Scientist: The target is ribosomal silencing factor RsfS from a Clostridiales bacterium: MTTKQIAKTALNAVLDRKAADIALLRVTKLTTLADYYIICTGSSNTQLRAISDAVDEALSKKYGLEPKSVEGYRSASWILQDYGSVIVHIFKDDARQFYDLERLWADAQKLDVEAFLASTDAEEEDADA

The starting binder is a nanobody, numbered sequentially like the target: QVQLQESGGGLEQAGDSLRLSCAASGLISIFSAMGWFRQAPGKEREFVAYILLLNGKTYYTNSVKGRFTISRDNAKNTVYLQMNSLKPEDTAVYYCARWPPGVLDFREEDADYWGQGTQVTVSS

Here is the predicted structure of the unmutated complex.
Amino acid sequence: MTTKQIAKTALNAVLDRKAADIALLRVTKLTTLADYYIICTGSSNTQLRAISDAVDEALSKKYGLEPKSVEGYRSASWILQDYGSVIVHIFKDDARQFYDLERLWADAQKLDVEAFLASTDAEEEDADA
Amino acid sequence: QVQLQESGGGLEQAGDSLRLSCAASGLISIFSAMGWFRQAPGKEREFVAYILLLNGKTYYTNSVKGRFTISRDNAKNTVYLQMNSLKPEDTAVYYCARWPPGVLDFREEDADYWGQGTQVTVSS
């Protein structure tokens, strides 16, 4: 599977669980930590865990892919779910405002979620950097 | 597994400066926070400062504001505490701590890794 396929599958899972304020950032040129950040908000600790579980299940079923790590699952104010090239950040609103990841990566390419999901999985369509 | 090692403690006179270092070994997520607590003899450990590793956001307890500066060097996995205008009441063992992502209050019980401490003594 490609990095884009991982990101698409994770995005569909967060959408299916009704996550709010979904942001898709391409960070490849800004950091070596990942290629994509998916940032979203849940309304309760229970919804954050449900979103995390849905991402885990979707990637496990589709690609047999397990996260390299999951941090913050128990307290569920900010769950960081790391798949290497794709990192999923699931926040409660107060934690999202406090940590303010989007300001740090304000120079990142913010991708349109609908267009990204409709695009082909081939990395070459995105490779005109 | 993460290990934290403090260094730079010592004996100073009031008004002098001292810089503490906390080197982390092992994998520390850049999404973590790190910081310092201190414990004077016969007292409870108290919060001093934290820094968010990713964006450098800092917070200080009131008694050290304007005198202490926390900083980080992510390439070296090291956090620093620059202590200026030292006072005898700053005398304590200083402990480095790490908080995982998602912590908002930076309480002692929320930290998951601790250093062994470094002694700072300030004479008048």

Colleague: All structures and binding outcomes here are computed rather than measured.

Scientist: What would you expect from P101→L in the binder's CDR3?

Colleague: Expect stronger binding, probably. Proline touches the target's E71 and W78; leucine keeps both and adds L80. Its longer side chain seems to cover more of this largely hydrophobic patch. This variant becomes the working design.

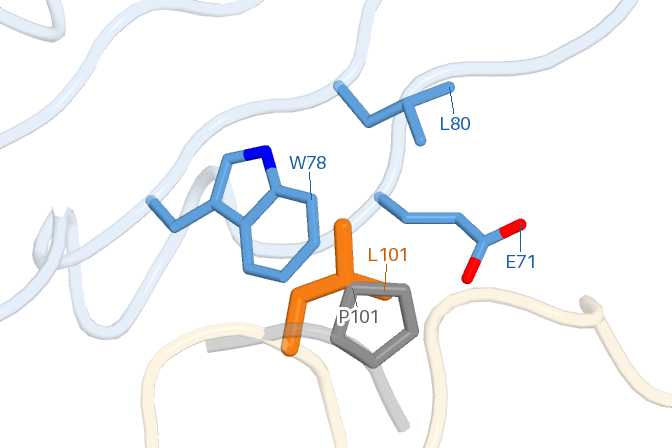
P101→L beside target E71, W78 and L80, with the old side chain gray, the new one orange and target residues blue. Dashes in these pictures mark polar contacts in a single prediction; some don't hold up in repeat predictions, and the text doesn't count them.

Scientist: With L54→T in CDR2 and F106→H in CDR3, would the binder lose grip?

Colleague: Yes, its predicted grip loosens sharply. Binder L54 rests against target L104 and W105, and binder F106 against target F98. The variant cannot be placed reliably, so its contacts are unknown. Making two hydrophobic contacts more polar is a plausible cause.

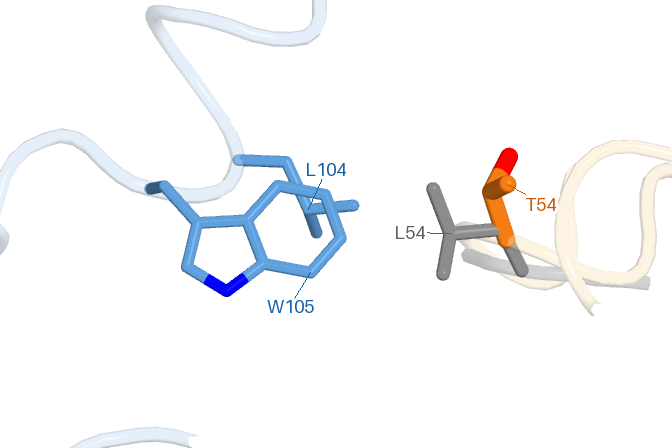
L54→T beside target L104 and W105.

Scientist: Does L52→F in CDR2 leave binding better or worse?

Colleague: Much worse, by prediction. Leucine touches target F98 and Y99, while phenylalanine keeps Y99 but trades F98 for W78. The rigid ring may fit this space poorly despite being hydrophobic.

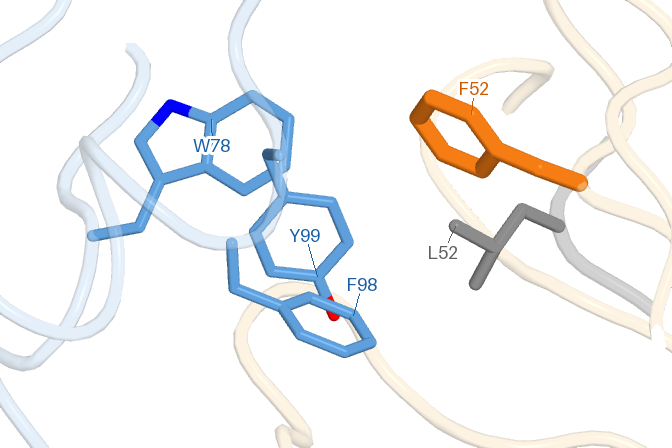
L52→F beside target W78, F98 and Y99.

Scientist: Is L104→I in the binder's CDR3 predicted to strengthen or weaken binding?

Colleague: Neither; predicted binding stays about the same. Both side chains meet target D94, A95 and F98, so this helical surface seems to accept different branching at the same size. The working design keeps leucine.

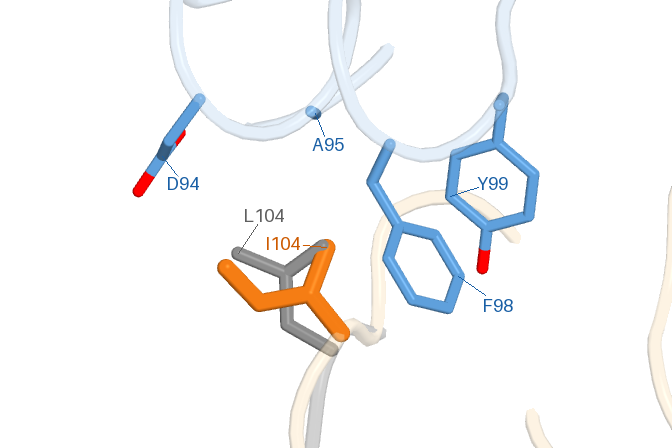
Binder L104→I beside target D94, A95, F98 and Y99.

Scientist: Do L54→F and L101→G in the binder leave binding intact?

Colleague: No, they impair predicted binding. Position 54 shifts from target L104 and W105 to target Y99, L101 and L104. Glycine swaps leucine's packing against target E71, W78 and L80 for a backbone hydrogen bond to E71.

Binder I30 and F31 gain contacts with target L33 and L101, respectively, but binder G102 loses its backbone hydrogen bond to target S77. The CDR3 losses may outweigh the gains.

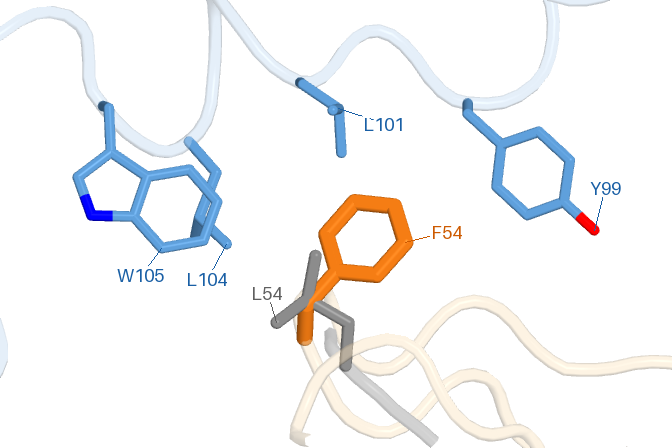
L54→F beside target Y99, L101, L104 and W105.

Scientist: Is L101→S with G102→P in CDR3 an upgrade over the working design?

Colleague: No, it's a large predicted downgrade, with no dependable bound arrangement. Serine probably cannot replace leucine against target W78 and L80. Proline restricts the backbone and lacks an amide hydrogen, which could disrupt the bond glycine makes to target S77.

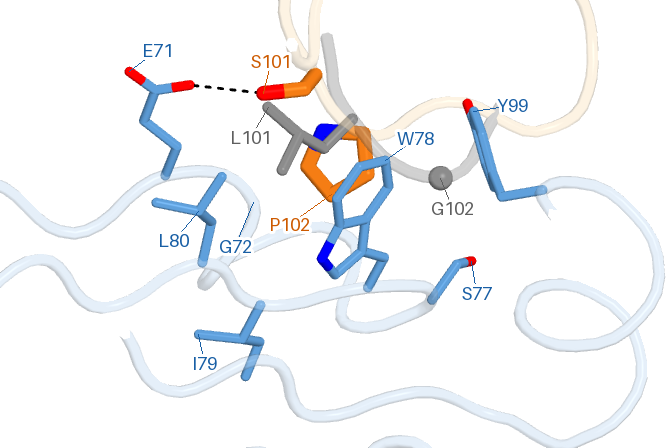
Binder L101→S and G102→P near target E71, S77, W78 and L80.

Scientist: What would you expect from pairing L101→S with L104→G in the binder?

Colleague: Expect much weaker binding, likely. One leucine covers target E71, W78 and L80, the other D94, A95 and F98. The new contacts are uncertain, but the mutations presumably strip packing from both patches at once.

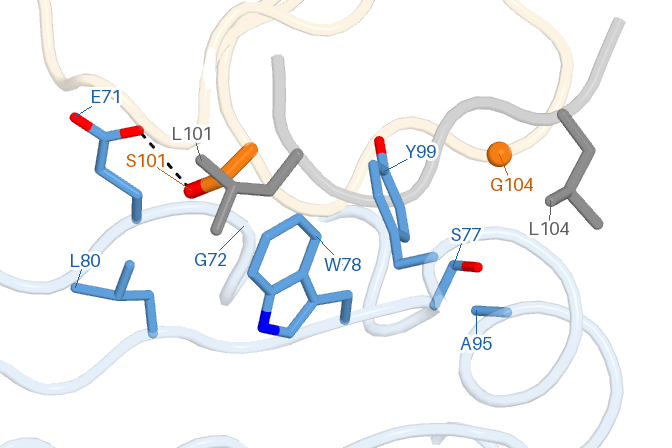
Binder L101→S and L104→G near target E71, W78, L80 and A95.

Scientist: Would the binder lose grip with F106→W alone?

Colleague: Yes, its modelled grip loosens greatly. Both rings contact target F98, so the contacts don't explain the drop. Tryptophan's extra bulk may be hard to accommodate.

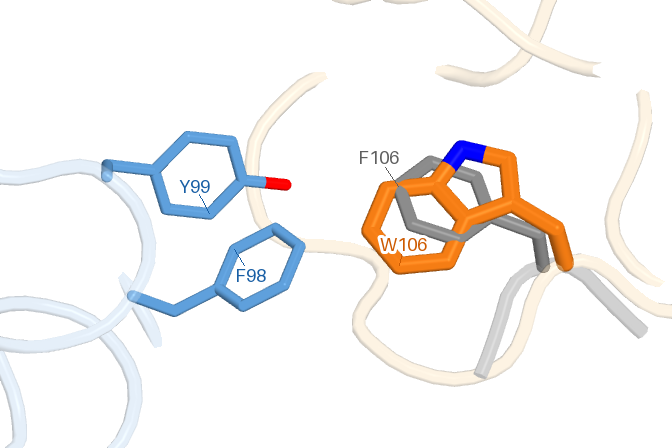
F106→W beside target F98 and Y99.

Scientist: Tell me whether S32→H with A33→P in CDR1 leaves binding better or worse.

Colleague: Better, by prediction. Neither original residue has a steady target contact. Histidine now hydrogen-bonds to target E71, and proline lies against target Y99. Histidine offers a longer reach toward the carboxylate and proline a compact nonpolar face for the ring, though their contributions can't be separated. Both join the working design.

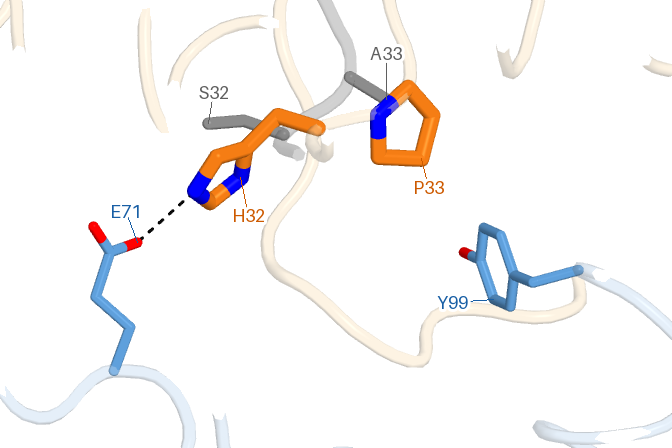
S32→H and A33→P beside target E71 and Y99.

Scientist: Is P33→F with Y50→W, spanning CDR1 and CDR2, predicted to strengthen or weaken binding?

Colleague: It's predicted to weaken it greatly. Phenylalanine keeps proline's contact with target Y99 and adds F98. Tryptophan also presses on F98, which tyrosine only grazes, while binder L52 loses its F98 contact. The two larger rings may crowd the site.

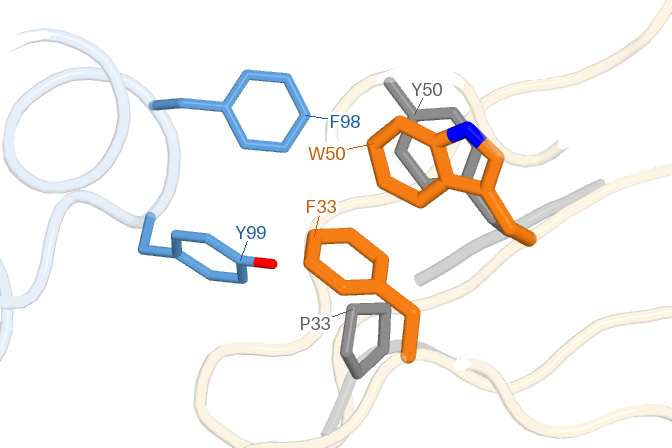
P33→F and Y50→W beside target F98 and Y99.

Scientist: Do F31→L in CDR1 and L104→F in CDR3 leave binding intact?

Colleague: No, they severely impair predicted binding. Binder F31 spans target L33, W78, L80 and H89, whereas leucine retains only L80. Position 104 still meets target D94, A95 and F98, but binder L101 loses target E71. Losing the broad ring at 31 is a plausible cause, though bulk at 104 may also matter.

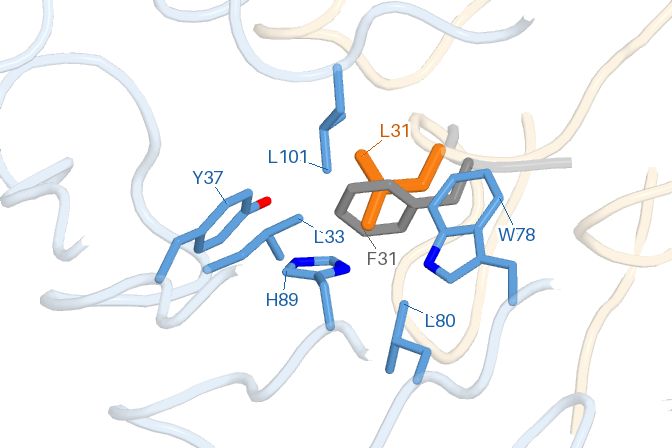
F31→L near target L33, W78, L80 and H89.

Scientist: Is I30→V in CDR1 with L104→A in CDR3 an upgrade?

Colleague: No, it's a steep predicted downgrade. Valine only brushes target L33, where isoleucine sits against it, and alanine loses leucine's steady contacts with target D94, A95 and F98. Both replacements look too short to reach their partners well.

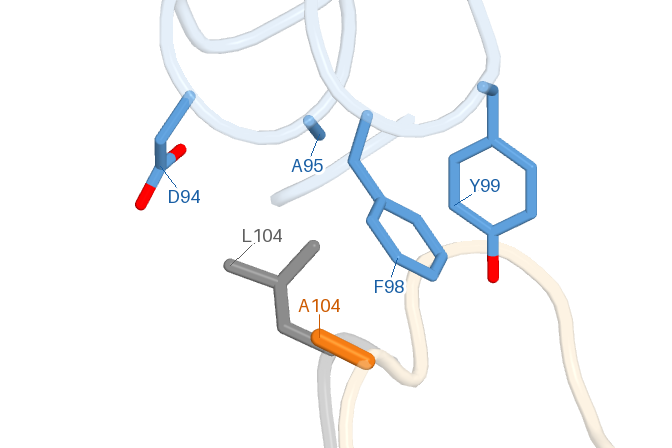
Binder L104→A beside target D94, A95, F98 and Y99.

Scientist: What would you expect from H32→Y with G102→Q in the binder?

Colleague: Expect far weaker binding, likely. The original residues hydrogen-bond to target E71 and S77, respectively, and the variant yields no trustworthy complex. Tyrosine may not match histidine's bonding geometry, and glutamine may resist a backbone shape that glycine allows.

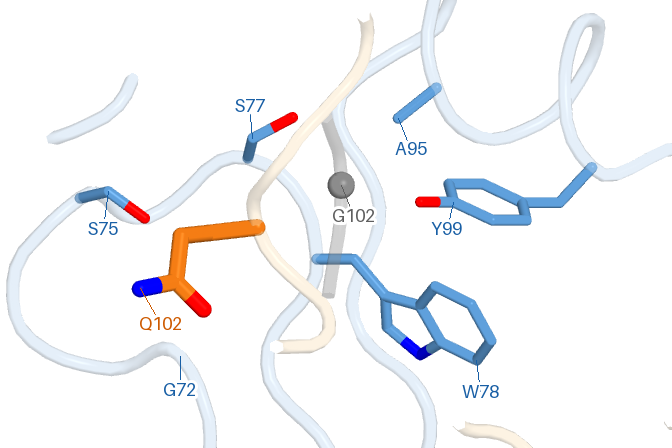
G102→Q near target S75, S77, W78 and Y99.

Scientist: With P100→L and G102→V in CDR3, would the binder lose grip?

Colleague: Yes, its predicted grip loosens a great deal. Position 100 has no steady contact either way, while the backbone hydrogen bond at 102 switches from target S77 to Y99. Binder P33 loses its packing against Y99, and binder V103 its backbone bond to it, although binder N55 gains target L104. Branched valine may distort the loop, as might removing proline.

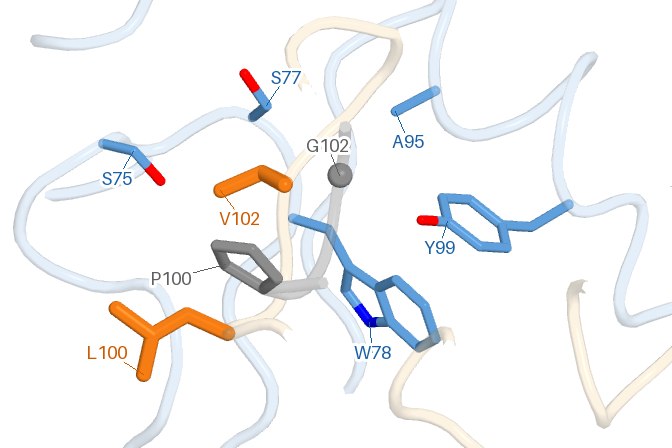
P100→L and G102→V near target S75, S77 and Y99.

Scientist: Does K57→V in CDR2 with G102→L in CDR3 leave binding better or worse?

Colleague: Far worse in the predictions, with no clear placement on the target. Valine's side chain cannot make lysine's hydrogen bond to the backbone of target F98. Leucine adds bulk where glycine bonds to target S77. Either change could be responsible.

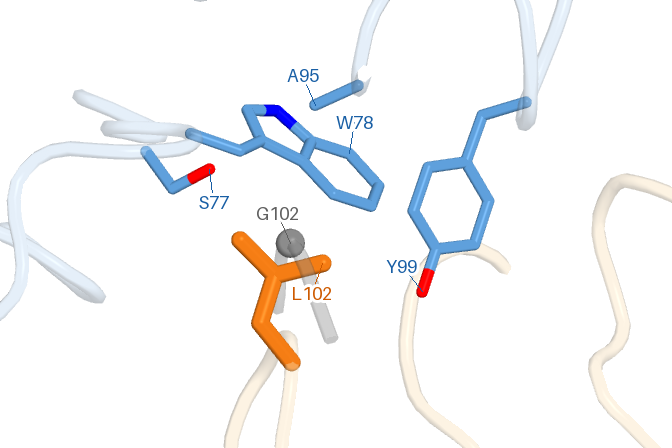
G102→L near target S77, W78, A95 and Y99.

Scientist: Is P100→E with V103→T in CDR3 predicted to strengthen or weaken binding?

Colleague: It's predicted to strengthen it. Glutamate lightly touches target S75, where proline has no steady contact, and threonine keeps valine's backbone hydrogen bond to target Y99. Binder H32 also gains packing against target E71. These small shifts explain the gain only partly; perhaps the more polar loop settles better. Both mutations enter the working design.

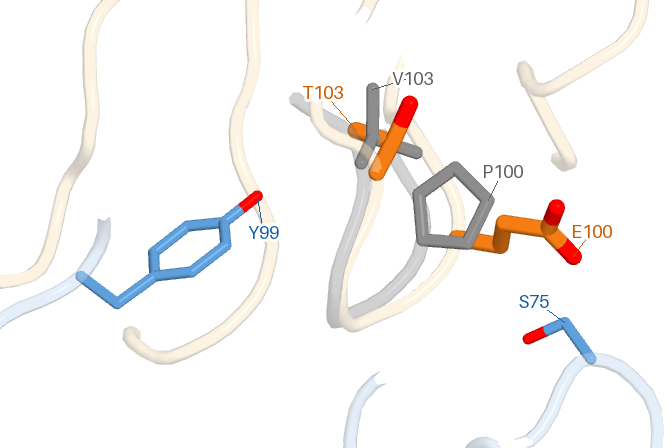
P100→E and V103→T beside target S75 and Y99.

Scientist: Do F31→I and H32→R in CDR1 leave binding intact?

Colleague: No, predicted binding suffers badly. Isoleucine keeps target W78 and L80 but loses phenylalanine's contacts with target H89 and L101. Arginine forms a salt bridge with target E71 in place of histidine's hydrogen bond and packing, and binder L101 loses target L80. The charge pair apparently cannot offset the lost packing.

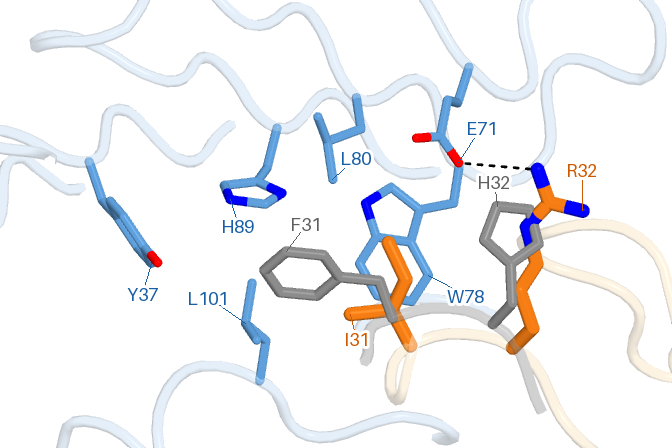
F31→I and H32→R near target E71, W78, L80, H89 and L101.

Scientist: Is Y50→R with F106→W in the binder an upgrade?

Colleague: No, it's a major predicted downgrade. Both original rings lie against target F98 in the working design. Arginine only skims it, tryptophan makes no steady contact, and binder H32 loses its packing against target E71. F106→W is unfavorable alone in an earlier design, so arginine's share is unclear.

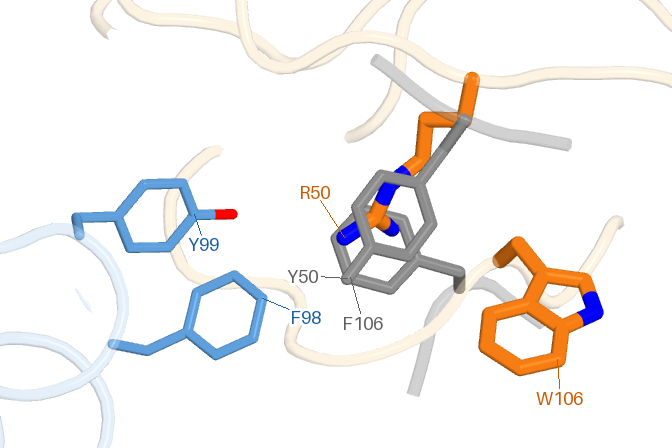
Y50→R and F106→W beside target F98 and Y99.

Scientist: Which design comes out best overall?

Colleague: The one carrying S32→H, A33→P, P100→E, P101→L and V103→T. Its interface is modelled with confidence, and it is predicted to bind far better than the start: QVQLQESGGGLEQAGDSLRLSCAASGLISIFHPMGWFRQAPGKEREFVAYILLLNGKTYYTNSVKGRFTISRDNAKNTVYLQMNSLKPEDTAVYYCARWELGTLDFREEDADYWGQGTQVTVSS

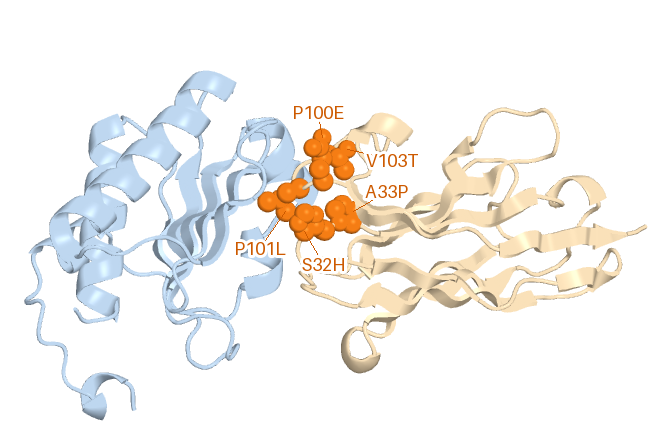
The final complex, with the target pale blue, the binder pale orange and side chains that differ from the start as orange spheres.

Scientist: So what does this target want from a binder?

Colleague: The predictions favor closely fitted packing on two patches. On the target's strands, around E71, W78, L80 and H89, they favor a binder with a broad phenylalanine at 31, a hydrogen-bonding histidine at 32 and leucine at 101. That leucine is the only gain traced to a single mutation.

On the target's helical surface, from D94 to Y99, they favor compact proline at binder position 33, tyrosine at 50, leucine at 52, leucine or isoleucine at 104, and phenylalanine at 106. Binder L54 extends this hydrophobic cover to target L101 and L104. Binder G102 and T103 supply backbone hydrogen bonds to target S77 and Y99, with T103 favored together with binder E100.

They disfavor larger rings around target F98, and small or polar replacements for the hydrophobic side chains that carry the interface. Every variant replacing binder G102 also fares far worse, though always alongside another mutation, so keeping that glycine is the cautious choice.